Reading a nanobody interface, one variant at a time

The surface to be covered here is mostly greasy. The target is a DUF2922 domain-containing protein from Marinilactibacillus, and the binder, a nanobody, lies across the face of a β-sheet, along a neighbouring helix and onto the loops beyond. Every binding effect described below is a computer prediction, as are the structures; nothing was measured at the bench.

Target sequence: MSTTLELRFKTGEGKSKTLGISQPVMGLDSEVVEAAMQKVVDQNMFEKEGVNLFESIKGARYVTRTVDELFETE

Starting nanobody: QVQLVESGGGLVQAGGSLRLSCAASERTFGTSIIGWFRQAPGKEREFVAAIYWDDGETDYADSVKGRFTISRDNNKNTISLQMNSLKPEDTAVYYCAALYFVLSAGKLYTPDHWGQGTQVTVSS

Folding the sequences together gives this model.
């Protein structure tokens, strides 16, 4: 079982960009996460060829993967 | 704060290769993206390449696609930029930078400034 916190942004061209944080702190307040994401937007460090990679906030989510193995030979 | 130190620059003839390194002063837990940027004399700093720490995906400026490769070395906690088929227009000071997402106590940590970089000079 693994969980990633996905920080989802829109680029300056309207495409999606996602930053994944592994082993995140669980139960984070949405306002806290949004404030942190806004800091990334405001810093504007990652501009590729005139297009910001982190122009605006799209959303944030926890994504958990689990594997229930039905069989394995050996 | 985490400090990033660039190394590996030098003088090389066109068509040659160089490998740049970016070392972190401490663990990069929470880091989601590390990138290379460059600034030629009289020009603005421009994006070169980035690697997403979690899944290893990469992104490149069109001008370097197929020639440059960004990679990470999990054993040494470093990011490398392999630059092949170098051209005079690749001459610049190269910088690394990162977004550090340490969510301890609900805060993200990001670098405040650029370092001195490493000079790459490609002669014709």
């Amino acid at each position: 079982m693994s969980t990633t916190l996905e920080l989802r942004f829109k680029t300056g061209e309207g495409k999606s960009k996602t930053l994944g944080i592994s082993q995140p702190v669980m139960g984070l307040d949405s306002e806290v996460v949004e404030a942190a994401m806004q800091k990334v937007v405001d810093q504007n460090m990652f501009e590729k060829e005139g297009v910001n990679l982190f122009e605006s906030i799209k959303g944030a989510r926890y994504v958990t993967r689990t594997v229930d193995e039905l069989f394995e030979t050996e | 704060q985490v400090q990033l130190v660039e190394s590996g620059g030098g003088l090389v003839q066109a068509g040659g290769s160089l490998r740049l390194s970016c070392a972190a002063s401490e663990r990069t837990f929470g880091t989601s993206i590390i990138g290379w940027f460059r600034q030629a004399p009289g020009k603005e700093r421009e994006f070169v390449a980035a690697i997403y720490w979690d899944d290893g995906e990469t992104d490149y400026a069109d001008s370097v696609k197929g020639r440059f490769t960004i990679s990470r070395d999990n054993n040494k906690n470093t990011i490398s930029l392999q630059m092949n088929s170098l051209k005079p227009e690749d001459t610049a000071v190269y910088y690394c930078a990162a977004l550090y997402f340490v969510l301890s106590a609900g805060k993200l940590y990001t670098p405040d400034h650029w370092g001195q970089g490493t000079q790459v000079t490609v002669s014709s």

Both chains are numbered sequentially. On the target, the strands offer L5, L7, L19 and I21, and the helix adds V32, A36 and V40, with K39 and Q43 near its end. The loops supply M45, F46 and F54, along with charged K48 and E49. In the starting design, the long CDR3 loop of the binder reaches into the greasy part with L99, F101, L103 and L108. I33 in CDR1 sits against target L19, F46 and F54. Around the edge, binder D59 in CDR2 forms salt bridges with target K17 and K48. Each variant below is built on the best design so far.

1. The first variant carries two mutations, D54N in CDR2 and L103F in CDR3. D54 hydrogen-bonds to target S22, while L103 packs against target I21 and L28. Variant D54N/L103F behaved as a much improved binder in the predictions, and both mutations are kept. N54 gives up the bond to S22 and rests on G20 instead; F103 holds the same two target residues as the leucine did. A larger aromatic side chain may fill this greasy spot more fully, though the two changes can't be separated.

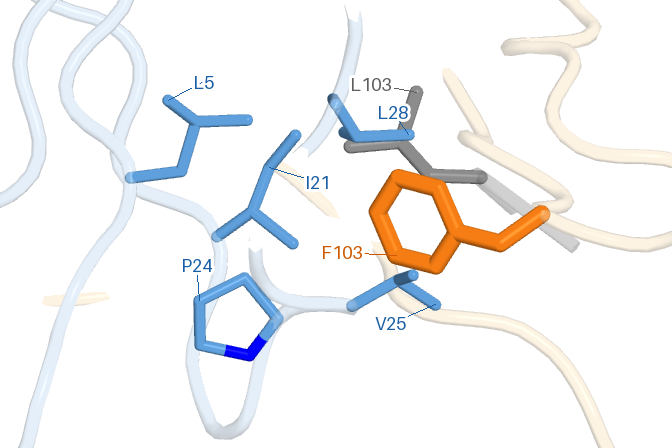
L103F in close-up, with the old side chain in gray, the new one in orange and target residues L5, I21, P24, V25 and L28 in blue. Here and below, any dashes link polar atoms that lie close in one sampled model; the text follows the consensus of the predictions, so the two can differ.

2. Next come S32K in CDR1 and L99Q in CDR3. S32 lies against target L19, and L99 against V40 and F46. S32K/L99Q is predicted to render the binder far less potent at binding the target, so neither mutation is kept. The computation finds no placement it can trust, leaving no new contacts to read. A plausible reason is that a charged and a polar side chain are poor company for these greasy target residues.

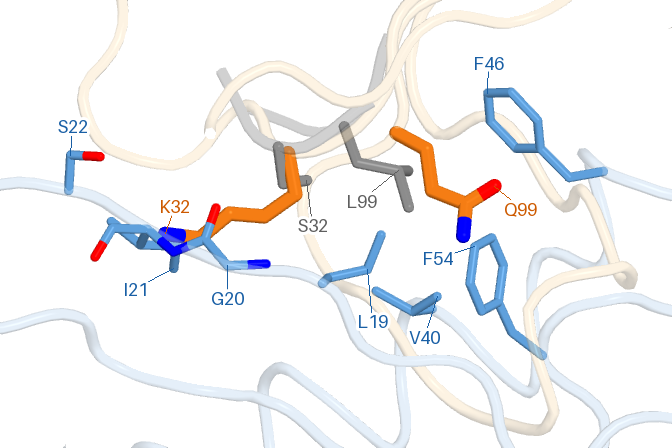
S32K and L99Q, laid onto the earlier design's pose, near target residues L19, G20, I21, S22, V40, F46 and F54.

3. K107L and D112P both fall in CDR3, at positions where the old side chains have no lasting contact with the target. Binding of this binder to the target, given K107L/D112P, is predicted to rise, and both mutations are carried forward. P112 now sits against target Q43 and M45, while L107 only grazes V32. Nearby, binder T110 gains V40 and a hydrogen bond from its backbone to Q43. Swapping two charged side chains for nonpolar ones probably suits this surface, but which one matters more is unknown.

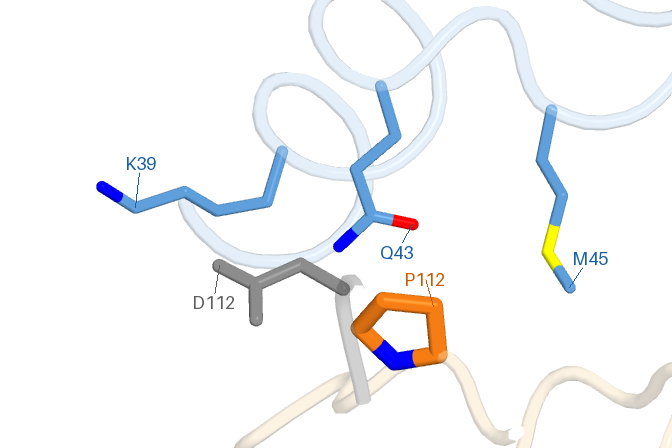
D112P in close-up beside target residues K39, Q43 and M45.

4. This variant pairs F101Y with P112N, both in CDR3. F101 is buried among target L7, L19, I21 and V40; P112 touches Q43 and M45. With F101Y/P112N, the predicted association of this binder with the target seems to deteriorate, and the best design so far stands. Y101 keeps I21, picks up P24 and hydrogen-bonds to the backbone of V25, but loses L7, L19 and V40. N112 merely brushes Q43. The new hydrogen bond may not repay the lost greasy contact.

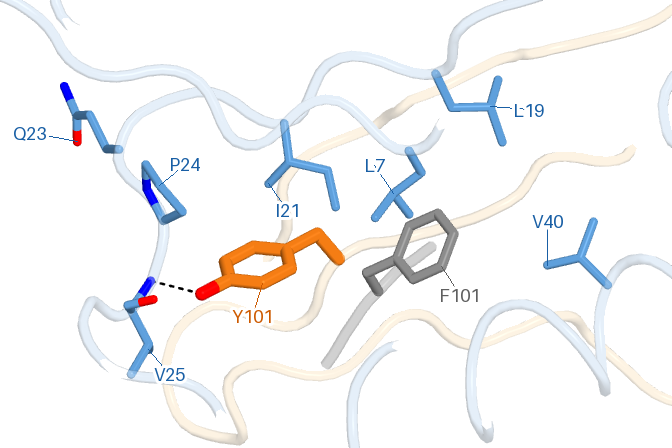
F101Y in close-up among target residues L7, L19, I21, Q23, P24, V25 and V40.

5. Four mutations arrive together: I33F in CDR1, and A98V, F101P and L107D in CDR3. I33 packs on target L19, F46 and F54, and F101 on L7, L19, I21 and V40. A98 lightly touches M45 and F46, and L107 lightly touches V32. I33F/A98V/F101P/L107D may render the binder, relative to the best design so far, far less potent at binding the target, by prediction, and it is set aside. No dependable pose emerges. Losing the aromatic ring at 101 and placing a charge at 107 could both hurt, but the blame can't be divided.

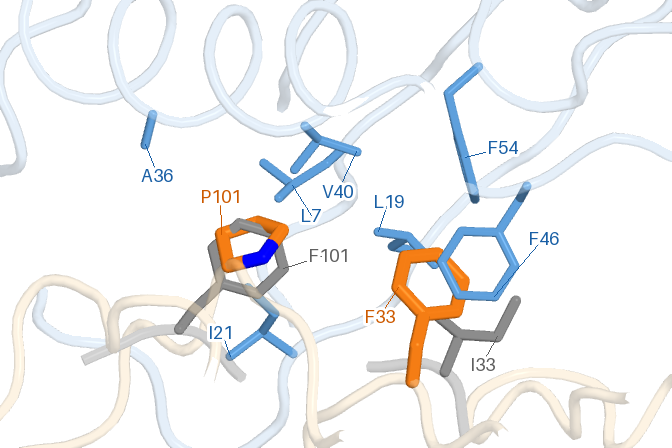
I33F and F101P in close-up, with target residues L19, F46 and F54 near the first and L7, I21, A36 and V40 near the second.

6. I33P is combined with T110S. I33 again covers target L19, F46 and F54, while T110 rests on A36 and V40 and bonds through its backbone to Q43. Versus the best design so far, the I33P/T110S variant is probably much the weaker binder, according to the predictions, and is not adopted. Its placement is too uncertain for new contacts to be read. Proline is smaller than isoleucine and stiffens the backbone, which may disturb CDR1; serine's part is unclear.

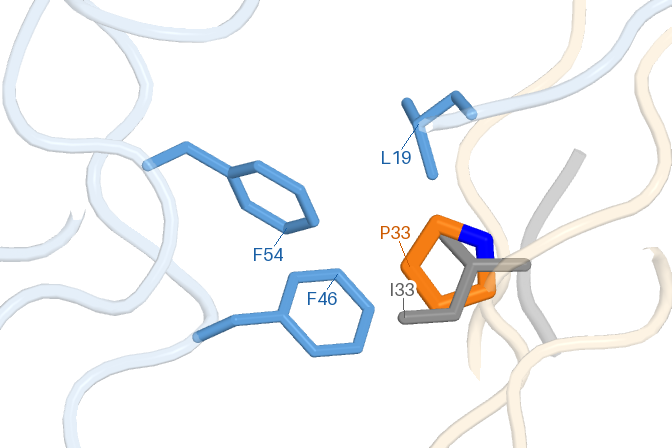
I33P in close-up with target residues L19, F46 and F54.

7. D59N in CDR2 meets F101I in CDR3. D59 holds target K17 and K48 through salt bridges, and F101 fills the space between L7, L19, I21 and V40. Variant D59N/F101I behaved as a badly compromised binder in the modelling, and the earlier design remains in place. Again no pose can be relied on. Asparagine has no charge with which to answer two lysines, and isoleucine lacks phenylalanine's ring; either loss, or both, could be responsible.

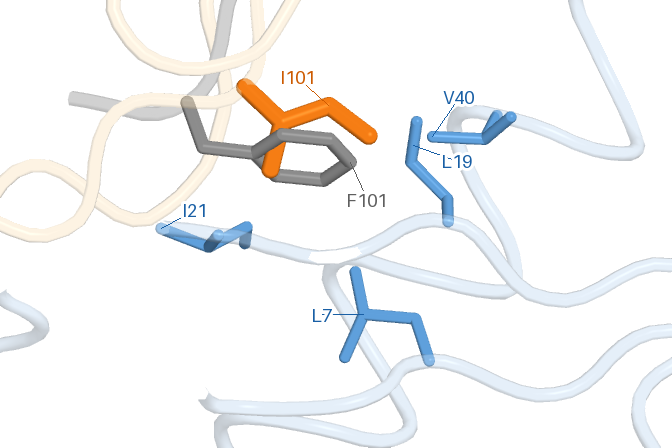
F101I in close-up with target residues L7, L19, I21 and V40.

8. F101L and L108Y change two neighbours in the CDR3 cluster. F101 contacts target L7, L19, I21 and V40, and L108 sits on A36. F101L/L108Y is predicted to render the binder far less potent at binding the target, and both mutations are dropped. L101 keeps only I21 and V40, and Y108 finds no stable partner. Binder Y109 does gain K39, but L99 loses M45 and T110 loses V40. The likely trouble is less greasy contact around the sheet and helix.

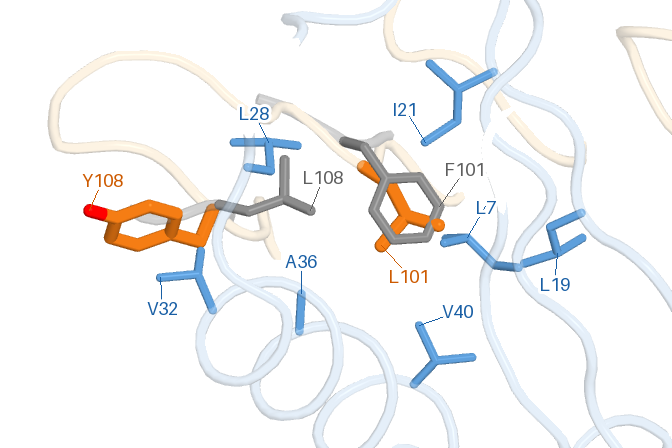
F101L and L108Y in close-up with target residues L7, L19, I21, L28, V32, A36 and V40.

9. A97F and H113I lie near the two ends of CDR3. A97 makes light contact with target M45 and F46, and H113 with M45. Binding of this binder to the target, given A97F/H113I, is predicted to drop sharply, so the best design so far is unchanged. F97 does pack on F46, yet I113 touches nothing consistently, binder L99 lets go of V40, and D62 loses its backbone hydrogen bond to E49. A bulky ring in place of a small alanine may push its surroundings out of position.

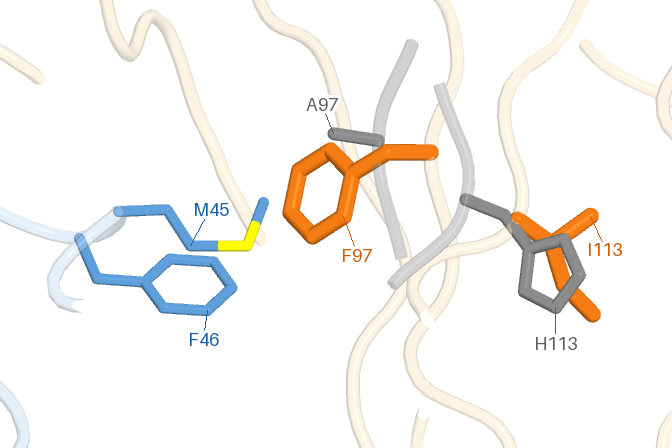
A97F and H113I in close-up with target residues M45 and F46.

10. Four mutations come at once: T31I in CDR1, and L107F, Y109L and T110P in CDR3. T31 skims target G20, L107 skims V32, and Y109 has no firm contact. T110 packs on A36 and V40, with its backbone bonded to Q43. With T31I/L107F/Y109L/T110P, the predicted association of this binder with the target seems to improve, and all four are kept. F107 now reaches L5, I21, L28, V33 and A36, and L109 covers K39, V40 and Q43. P110 just grazes Q43, and I31 still skims G20. The added greasy contact from 107 and 109 is the likeliest source of the gain, though not a proven one.

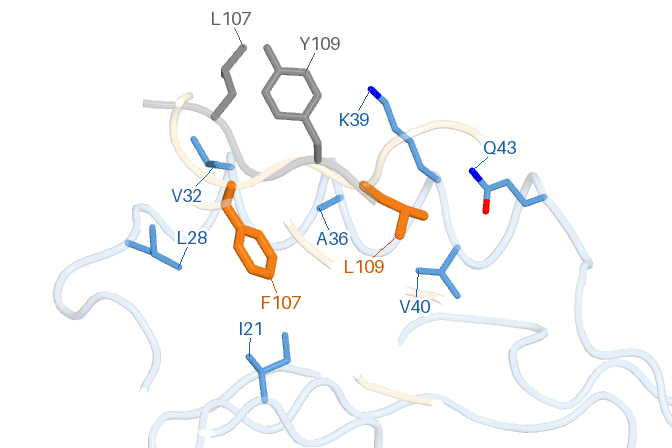
L107F and Y109L in close-up with target residues I21, L28, V32, A36, K39, V40 and Q43.

11. G35K in CDR1 joins F107L, P111V and P112L in CDR3. G35 brushes target F46, F107 spans L5, I21, L28, V33 and A36, P111 brushes Q43, and P112 packs on Q43 and M45. G35K/F107L/P111V/P112L may render the binder, relative to the best design so far, less potent at binding the target, again by prediction, and it goes no further. K35 forms a salt bridge with E47 and L112 meets F46, but L107 shrinks back to a light touch on V32, V111 only skims M45, and the whole pose shifts. The smaller side chain at 107 may cost more than the new salt bridge returns.

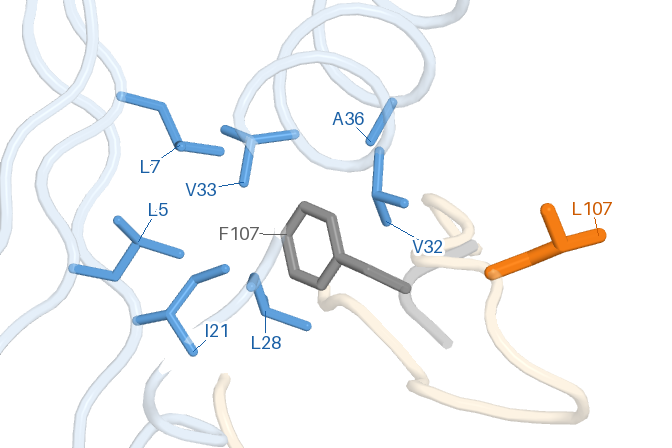
F107L in close-up with target residues L5, L7, I21, L28, V32, V33 and A36.

12. D59N is tried again, now with F101Y. D59 bridges to target K17 and K48 and also rests on L53; F101 packs on L7, I21, A36 and V40. Versus the best design so far, the D59N/F101Y variant is probably much the weaker binder, as modelled, and is rejected. The pose can't be trusted, so the contacts explain nothing directly. The lost negative charge facing two lysines is one reasonable suspect, and the hydroxyl added in a greasy pocket is another.

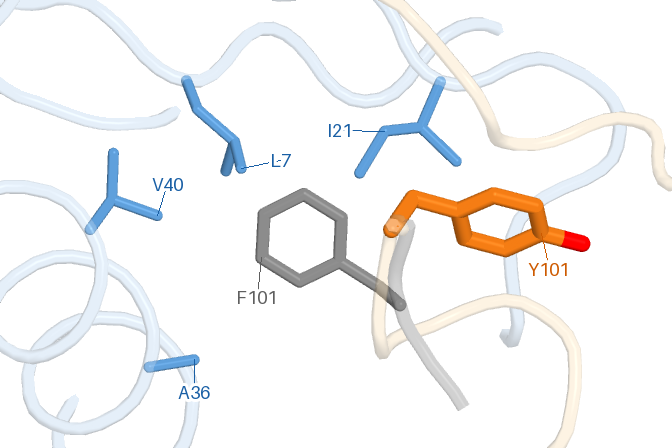
F101Y in close-up with target residues L7, I21, A36 and V40.

13. S32G in CDR1 is paired with P111I in CDR3. S32 packs on target L19, and P111 barely reaches Q43. Variant S32G/P111I behaved as an improved binder in the predictions, and both mutations join the design. Neither new residue gains much itself: G32 only skims L19 and I21, and I111 has no settled contact. Elsewhere, binder F101 regains L19, F103 adds L5 and Y52 adds K17, while L99 gives up F46 and F54. These mixed shifts don't clearly explain the gain.

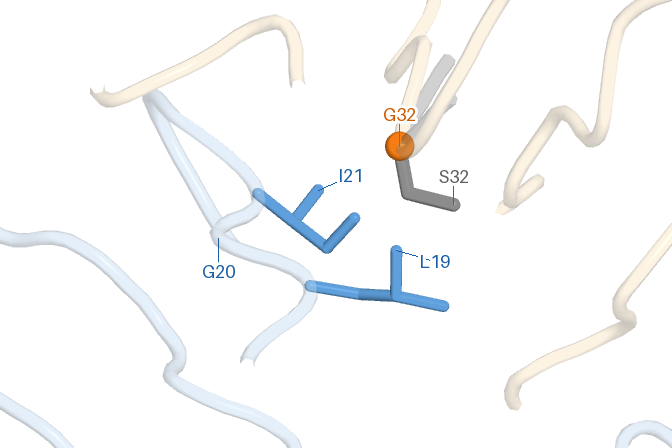
S32G in close-up with target residues L19, G20 and I21.

14. I33L, A98I, L99M and P110V are made together. I33 packs on target L19, F46 and F54; A98 grazes M45 and F46; L99 covers V40 and M45. P110 now sits on A36, K39 and V40, its backbone bonded to Q43. I33L/A98I/L99M/P110V is predicted to render the binder less potent at binding the target, and the best design so far holds its place. L33 loses L19, I98 touches only M45, and V110 loses K39 and the bond to Q43. M99 trades M45 for F46 and F54. The losses at 33 and 110 may outweigh that trade.

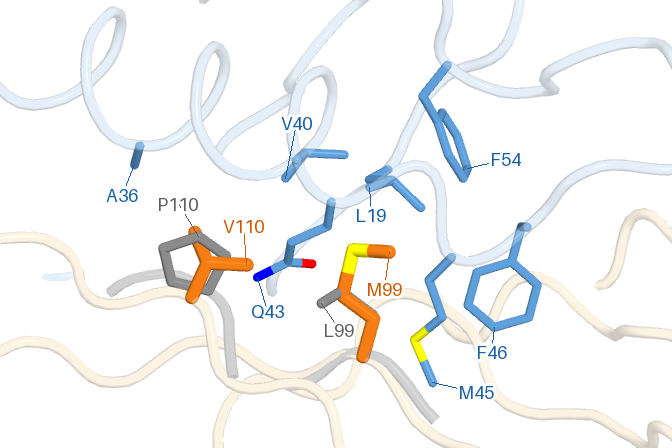
L99M and P110V in close-up with target residues L19, A36, V40, Q43, M45, F46 and F54.

15. G30A in CDR1 accompanies F101Y, F107W and P110T in CDR3. G30 grazes target I21, F101 packs on L7, L19, I21 and V40, F107 lightly touches L28 and V32, and P110 holds A36, K39, V40 and Q43. Binding of this binder to the target, given G30A/F101Y/F107W/P110T, is predicted to drop, and none of the four is kept. Y101 loses V40, T110 loses K39 and the bond to Q43, and A30 changes little. W107 does settle on V32. Weaker contact with the helix is a plausible cause.

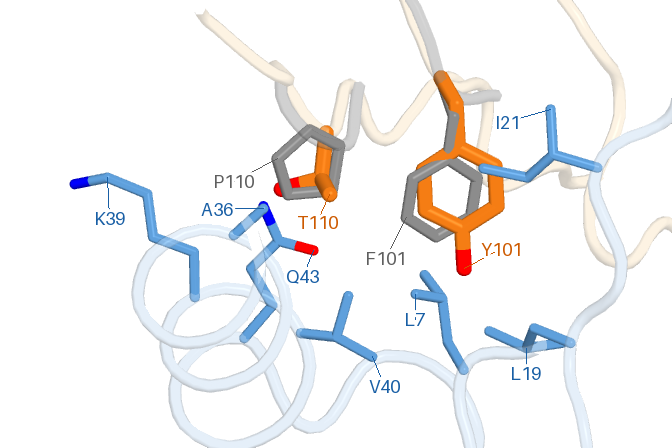
F101Y and P110T in close-up with target residues L7, L19, I21, A36, K39, V40 and Q43.

16. The last variant joins G30P in CDR1 with Y52F in CDR2. G30 skims target I21, and Y52 packs on K17, L19 and F54. With G30P/Y52F, the predicted association of this binder with the target seems to hold, about level with the best design so far, which is therefore left as it is. P30 now packs on I21, and F52 keeps all its partners and adds T18. Against that, binder D59 loses L53, L99 loses M45 and F103 loses L5. Gains and losses may roughly cancel.

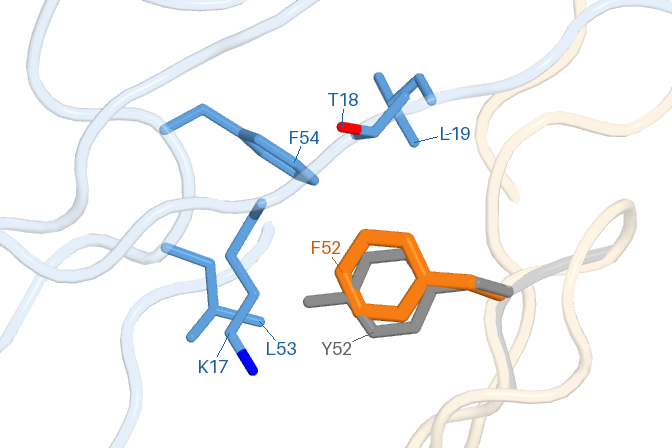
Y52F in close-up with target residues K17, T18, L19, L53 and F54.

The best design overall is therefore the one reached with S32G/P111I, and it is predicted to bind far better than the starting nanobody.

Final nanobody: QVQLVESGGGLVQAGGSLRLSCAASERTFGIGIIGWFRQAPGKEREFVAAIYWNDGETDYADSVKGRFTISRDNNKNTISLQMNSLKPEDTAVYYCAALYFVFSAGFLLPIPHWGQGTQVTVSS

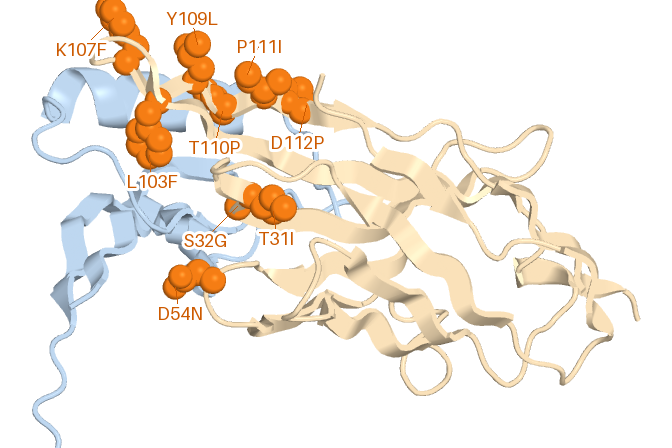
The whole final complex, with the target in pale blue, the binder in pale orange and the side chains that differ from the start shown as orange spheres.

What does this target want from a binder? Above all, the predictions favor a greasy CDR3. At position 101 they favor phenylalanine, set against target L7, L19, I21 and V40: tyrosine, leucine, isoleucine and proline all appear only in weaker variants, though always beside other mutations. Phenylalanine also looks well suited to 103, and to 107, where leucine and tryptophan came with losses. Leucine at 99 and 108 fits the same pattern, as glutamine or methionine at 99 and tyrosine at 108 came with losses.

Proline is favored at 110 and 112, near target Q43, although every test there involved company. In CDR1, isoleucine at 33 is the safest choice on present evidence, and small glycine is acceptable at 32, where lysine appeared in a much weaker variant. In CDR2, position 52 seems to tolerate either tyrosine or phenylalanine.

At the rim, the need changes from grease to charge. Aspartate at 59 faces target K17 and K48, and both variants that neutralized it were predicted to be far weaker, though each also altered F101. The predictions therefore advise keeping that negative charge, avoiding polar or charged side chains in the greasy centre, and being wary of added bulk at position 97. Testing these mutations singly would show which of them truly matter.